Researcher: What surface does this nanobody cover on its target, an S-layer homology domain-containing protein from Eubacteriales?
Target: MHKAYQAGIINGMGDGTFAPKQTMTREQMATMIHRAISYIEKETGVKLLTKPAVIQGYTDENQVSDWAAEGMKALVANGVINGTSDTTLAPQDPCTVEQGILLLYRLYEKI
Starting nanobody: QVQLQESGGGLVQAGGSLRLSCAASGNTRRIIVTGWYRQAPGKEREFVAAIVLPVSAFYADSVKGRFTISRDNAKNTVYLQMNSLKPEDTAVYYCASNGGLYWGQGTQVTVSS

Predicted structure:
Amino acid sequence: MHKAYQAGIINGMGDGTFAPKQTMTREQMATMIHRAISYIEKETGVKLLTKPAVIQGYTDENQVSDWAAEGMKALVANGVINGTSDTTLAPQDPCTVEQGILLLYRLYEKI
Amino acid sequence: QVQLQESGGGLVQAGGSLRLSCAASGNTRRIIVTGWYRQAPGKEREFVAAIVLPVSAFYADSVKGRFTISRDNAKNTVYLQMNSLKPEDTAVYYCASNGGLYWGQGTQVTVSS
């Protein structure tokens, strides 16, 4: 079992489990993760995002919605999420709520 | 080990409201996601709503705008506020946490026309 599943938190999501299989955009996922990280930092006192929310070199940064810009930049600058290439963020590309939840469990394991 | 206990089900007329509760006990520190599912007779269990920490909530299309999921961290309890109930919402409602690792026993919701 992968380390994320060692916490027992996501292991049961595979066979029609109750984790939402709904799609969201990458910028929506980034916003959810950014909010969750802020909550975790407050609850634990552990700093997870230590680098400024500044990124460079992405040709599609203007496609990031205003409401998602801080979260997307913070997560990319801190290596929590990556661009889809060295030059693309793909903020409107689909992903799943389940993918976002898995990232949160991986971060929580480091605390 | 986590134990989940649902409550708040019952009989209600269409258009009415109910609030379901899912109280968690045991090793609750590792609960990041809690969800509600429902199963009508002869049907497969279907997703209703989930909450990721007290910060993000997700809903099935069939309940958006009518149901609200929330979390009270002090009580280790997740709520499902169900408004504008319809006969098709009739089901046993289950709460589950951590990707289906832990399930409650279910609470019956019956919506009469």

Modeller: A largely hydrophobic face formed by the helices carrying Met32 to Ile40 and Val97 to Tyr108, plus the loop from Gly12 to Gln22. All structures and binding effects here are computed predictions, not measurements. Numbering runs sequentially along each chain, not by an antibody scheme. Edited residues are the binder's, and their partners the target's. The reference is the best design so far.

Researcher: Ser97 in CDR3 has no steady partner. If I'm ordering p.Ser97Val, should I expect better or worse binding?

Modeller: Neither; it is predicted to be about the same, so the reference stays. Valine finds no steady partner either, and binder Asn98 loses its hydrogen bond to target Tyr105 at no apparent cost.

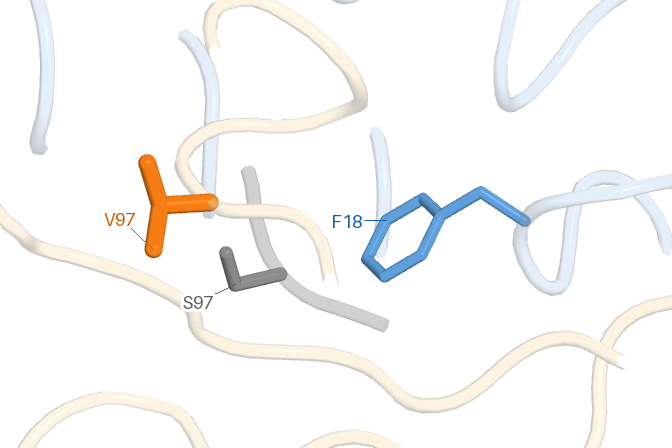
The p.Ser97Val edit near target Phe18, with the old side chain gray, the new one orange and target residues blue. Dashes in these pictures mark polar contacts in a single prediction; the text counts only contacts that most of the models share.

Researcher: Leu53 in CDR2 rests against Ala36, Tyr39 and Ile40, while Gly99 in CDR3 makes backbone hydrogen bonds with Gly12 and Met13. Any benefit from p.Leu53Trp/p.Gly99Leu?

Modeller: None; it is a large predicted liability. The variant has no reliable placement on the target. Added bulk may be responsible, but this pair cannot show where.

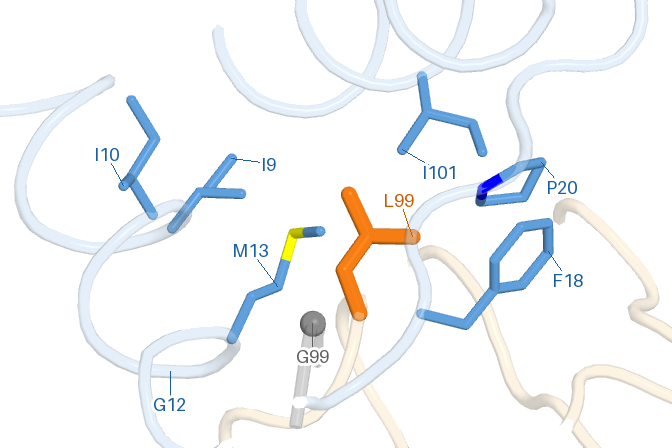
The p.Gly99Leu edit among target Gly12, Met13, Phe18, Pro20 and Ile101.

Researcher: Arg30 in CDR1 grazes Tyr105, and Phe58 in CDR2 sits against Met24, Met32 and Val97. Which way does p.Arg30Phe/p.Phe58Tyr push binding?

Modeller: Sharply downward in the prediction, with the binding mode uncertain. A hydroxyl may suit that greasy patch poorly, though Phe30 could also be responsible.

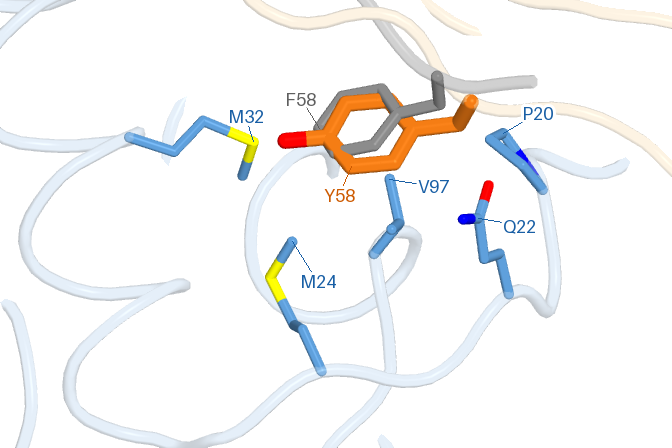
The p.Phe58Tyr edit near target Met24, Met32 and Val97.

Researcher: Tyr59 in CDR2 hydrogen-bonds through its backbone to Gln22, and Gly100 in CDR3 brushes Gly12. Does p.Tyr59Met/p.Gly100Pro gain affinity?

Modeller: No, predicted affinity is essentially unchanged, and neither edit is kept. Met59 retains the bond, which needs no particular side chain, and Pro100 settles against Gly12. Gains and losses around CDR2 may cancel out.

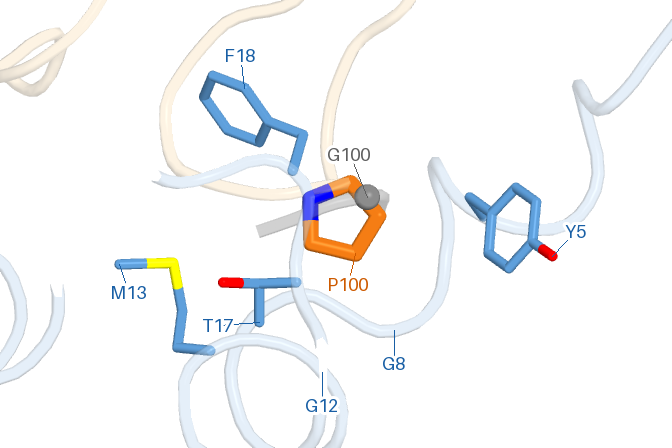
The p.Gly100Pro edit near target Gly8, Gly12 and Met13.

Researcher: Phe58 has its hydrophobic patch, and Asn98 in CDR3 hydrogen-bonds to Tyr105. Does p.Phe58Arg/p.Asn98Gln show enhanced affinity?

Modeller: No, predicted affinity is greatly diminished, and no convincing complex emerges. Burying a charge among methionines and valine is plausibly costly, but the longer Gln98 may contribute.

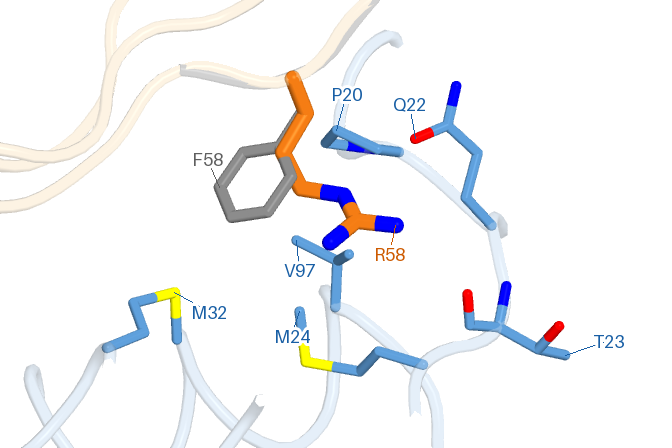
The p.Phe58Arg edit, laid onto the earlier pose, near target Met24, Met32 and Val97.

Researcher: Ser56 in CDR2 touches Met32, and Leu101 in CDR3 just reaches Gly8. Does p.Ser56Asp/p.Leu101Arg outperform the reference?

Modeller: Yes, it is predicted to, and becomes the reference. Asp56 keeps Met32 and adds a salt bridge to Arg35, while Arg101 only skims Met13. The charge pair is the likelier cause, though the edits are not separated.

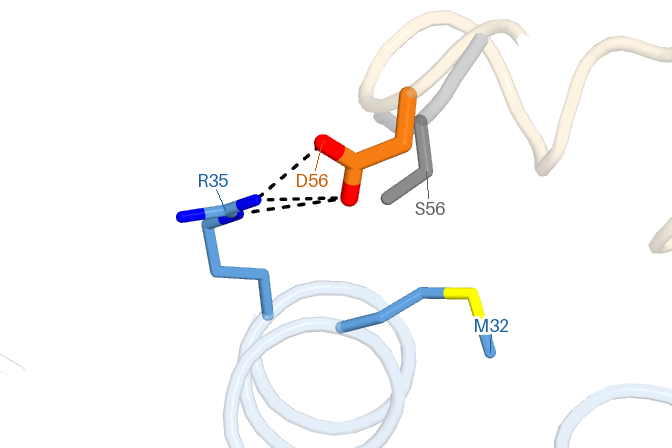
The p.Ser56Asp edit beside target Met32 and Arg35.

Researcher: Leu53 lies on Ala36, Tyr39 and Ile40, and neighbouring Pro54 on Tyr39. Would an order of p.Leu53Phe/p.Pro54Ala bind better or worse?

Modeller: Better, by prediction, and both edits carry forward. Phe53 keeps the same partners, while Ala54 has no steady contact. The ring may fill the site more fully, or removing proline may relax the loop.

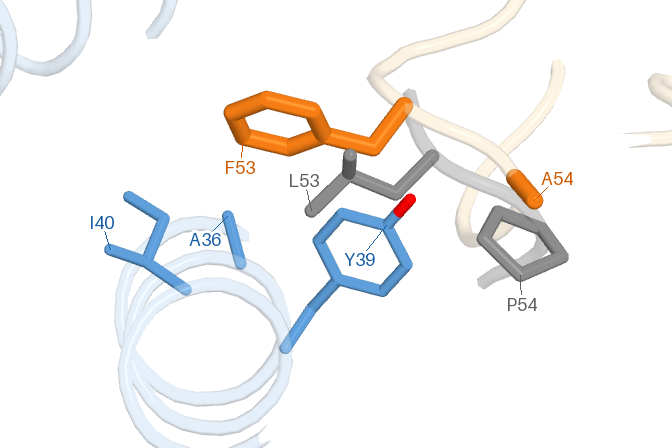
The p.Leu53Phe/p.Pro54Ala edits near target Ala36, Tyr39 and Ile40.

Researcher: Val52 in CDR2 touches Ile101, and Phe53 covers Ala36, Tyr39 and Ile40. Any benefit from p.Val52Phe/p.Phe53Leu?

Modeller: None; the predicted loss is large, with no dependable arrangement of the complex. Leu53 was accommodated earlier, so I suspect crowding by Phe52.

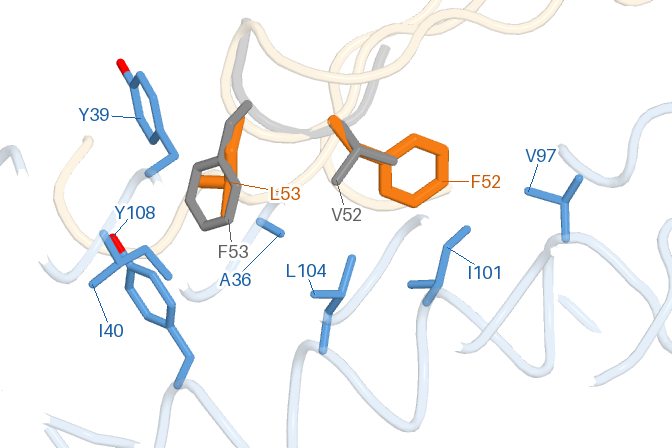
The p.Val52Phe/p.Phe53Leu edits near target Ala36, Tyr39, Ile40 and Ile101.

Researcher: Ile32 in CDR1 meets Leu104, Tyr105 and Tyr108, while Gly99 now lacks a steady partner. In which direction does p.Ile32Tyr/p.Gly99His move binding?

Modeller: Downward, as modelled. Tyr32 keeps both tyrosines and trades Leu104 for Met13 and Ile101. His99 reaches Met13, Phe18 and Ile101. These added contacts do not explain the decline.

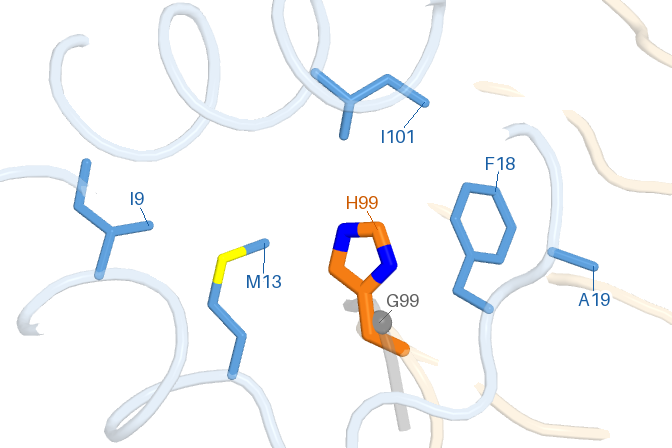
The p.Gly99His edit near target Met13, Phe18 and Ile101.

Researcher: Phe53 still sits on Ala36, Tyr39 and Ile40. Is p.Phe53Tyr a gain-of-affinity edit?

Modeller: No, it reduces predicted affinity. The partners are unchanged, so I infer that the hydroxyl is too polar or takes too much room here.

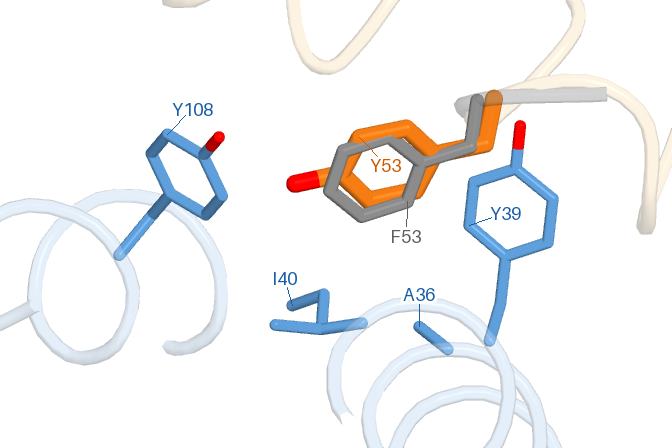
The p.Phe53Tyr edit near target Ala36, Tyr39, Ile40 and Tyr108.

Researcher: Val33 in CDR1 contacts Ile101, and Asp56 touches Met32 and pairs with Arg35. Is affinity enhanced with p.Val33Ala/p.Asp56Thr?

Modeller: No, computed affinity falls steeply. Ala33 touches Phe18 and Ile101, and Thr56 keeps Met32, but the salt bridge disappears and binder Phe58 loses target Met24. That fits a useful charge pair, although shrinking Val33 may also matter.

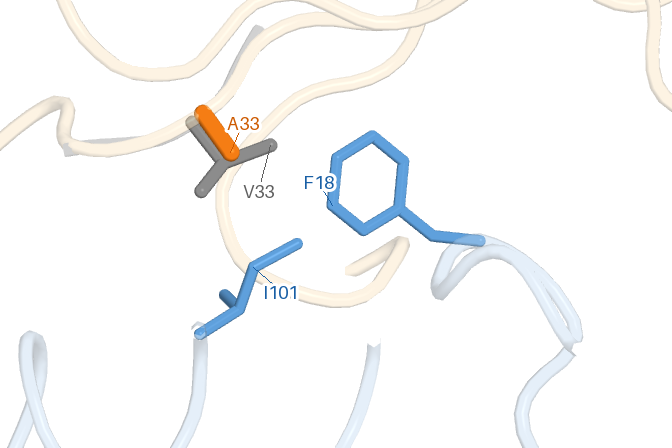
The p.Val33Ala edit near target Phe18 and Ile101.

Researcher: Gly99 remains without a steady partner. Does p.Gly99Leu alone outperform the reference?

Modeller: Yes, by a wide predicted margin, making it the new reference. The binder shifts, and Leu99 nestles against Met13, Ala19, Pro20 and Ile101. Framework Tyr37 and Arg45 gain contact with target Phe18. Leucine probably fills a hydrophobic hollow that glycine leaves empty. This casts suspicion on Trp53 in the earlier pairing, though the background differs.

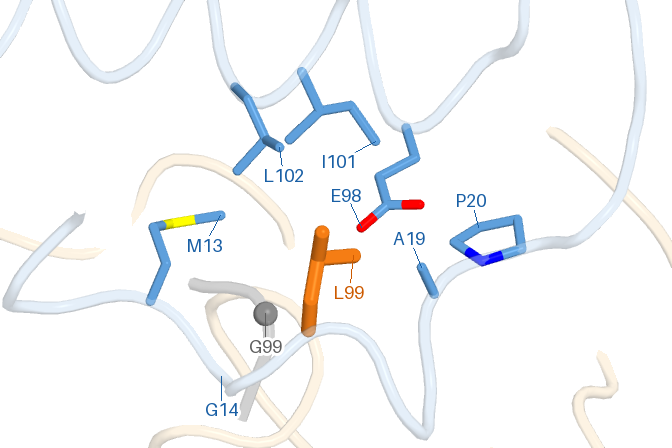
The p.Gly99Leu edit among target Met13, Ala19, Pro20 and Ile101.

Researcher: Leu99 occupies that hollow, while Asn98 now touches Met13 and hydrogen-bonds to the backbone of Gly12 and Gly14. Should I expect better or worse binding if I order p.Asn98Leu/p.Leu99Ile?

Modeller: Much worse, the prediction says. The binder repositions: Leu98 contacts Met13 and Phe18 without those hydrogen bonds, and Ile99 moves to Tyr105. Losing the amide, or branching closer to the backbone at position 99, could each upset the loop.

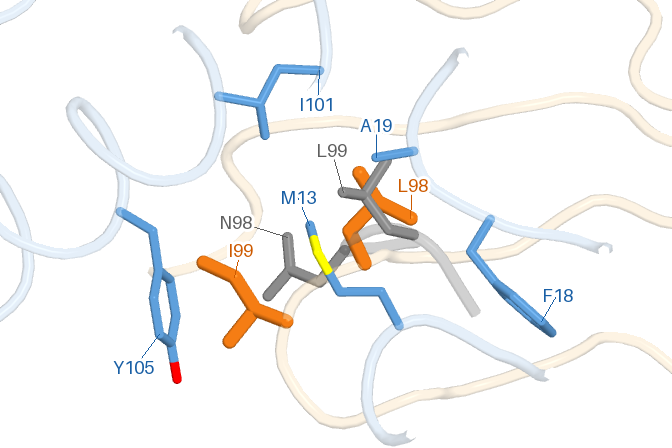
The p.Asn98Leu/p.Leu99Ile edits near target Met13, Phe18 and Tyr105, with the old binder laid onto the new pose.

Researcher: Leu99 lies against Met13, Ala19, Pro20 and Ile101. Any benefit from p.Leu99Arg?

Modeller: None; it is a predicted liability. The pose changes, Arg99 goes to Leu102 and Tyr105, and binder Asn98 loses its bond to target Gly12. The hollow seems poorly suited to a long, charged side chain.

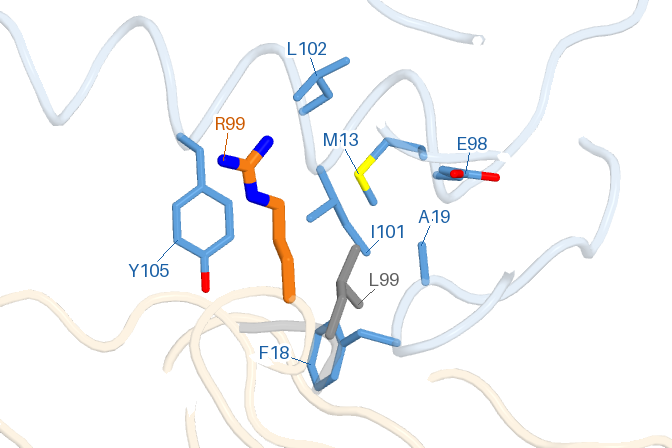
The p.Leu99Arg edit near target Met13, Ile101, Leu102 and Tyr105.

Researcher: Ile32 now leans on Tyr105 and Tyr108. Where does p.Ile32Gln take binding?

Modeller: Far downward, as computed. Gln32 keeps both partners and adds a hydrogen bond to the Tyr105 backbone, but the binder shifts and its Asn98 loses target Gly12 and Met13. One new bond apparently cannot replace isoleucine's hydrophobic fit.

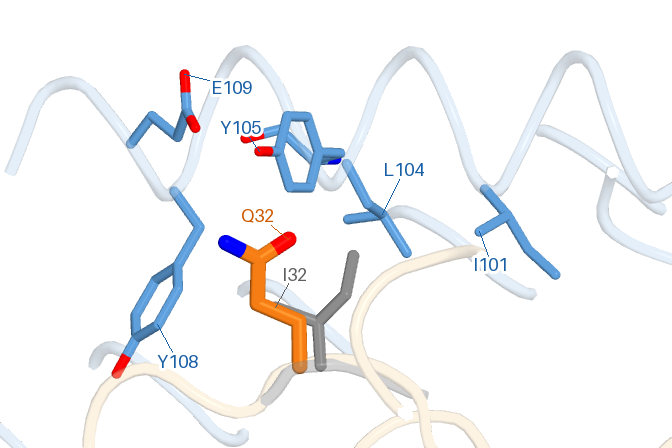
The p.Ile32Gln edit near target Leu104, Tyr105 and Tyr108.

Researcher: Arg101 now lies against Gly12 and Met13. Does p.Arg101Pro gain affinity?

Modeller: No, predicted affinity drops. Pro101 hardly reaches Asp15, the pose moves, and binder Asn98 loses its bonds to target Gly12 and Gly14. Proline may constrain CDR3 unfavorably while also removing arginine's contacts.

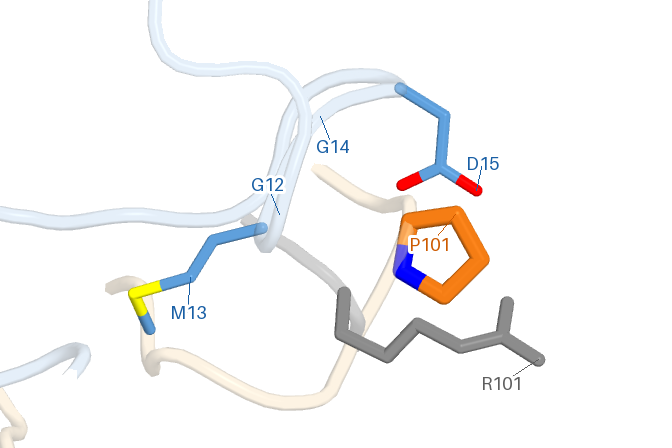
The p.Arg101Pro edit near target Gly12, Met13, Gly14 and Asp15.

Researcher: Which design comes out best overall?

Modeller: The one carrying p.Leu53Phe/p.Pro54Ala/p.Ser56Asp/p.Gly99Leu/p.Leu101Arg. It is predicted to bind far better than the start, with a confidently modelled interface.
Final nanobody: QVQLQESGGGLVQAGGSLRLSCAASGNTRRIIVTGWYRQAPGKEREFVAAIVFAVDAFYADSVKGRFTISRDNAKNTVYLQMNSLKPEDTAVYYCASNLGRYWGQGTQVTVSS

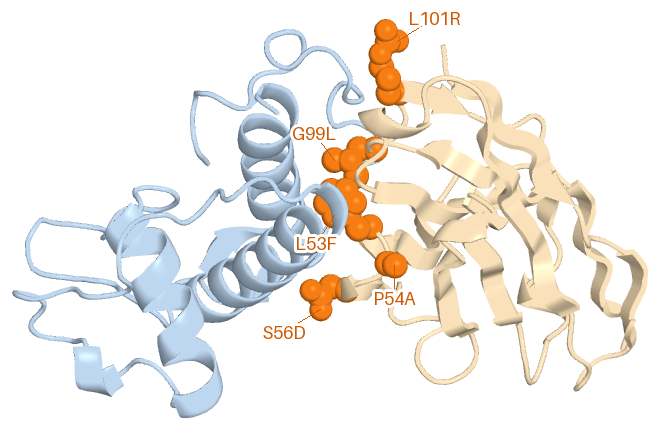
The whole final complex, with the target pale blue, the binder pale orange and side chains that differ from the start as orange spheres.

Researcher: What does this target want from a binder?

Modeller: The predictions favor well-fitted hydrophobic side chains with a few polar anchors. Single edits give the clearest support to Leu99 in the hollow by target Met13, Ala19, Pro20 and Ile101, Ile32 against target Tyr105 and Tyr108, and Phe53 against target Ala36, Tyr39 and Ile40. They also favor arginine over proline at binder position 101.

Paired edits suggest keeping Asp56 opposite target Arg35, Phe58 on the methionine patch, Asn98 bonded to the target loop's backbone, and compact valines at binder positions 33 and 52. The predictions disfavor polar or charged replacements at the hydrophobic sites, and probably oversized rings in CDR2, such as Phe52 or Trp53. An extra contact is no reason to keep an edit that unsettles the rest of the interface.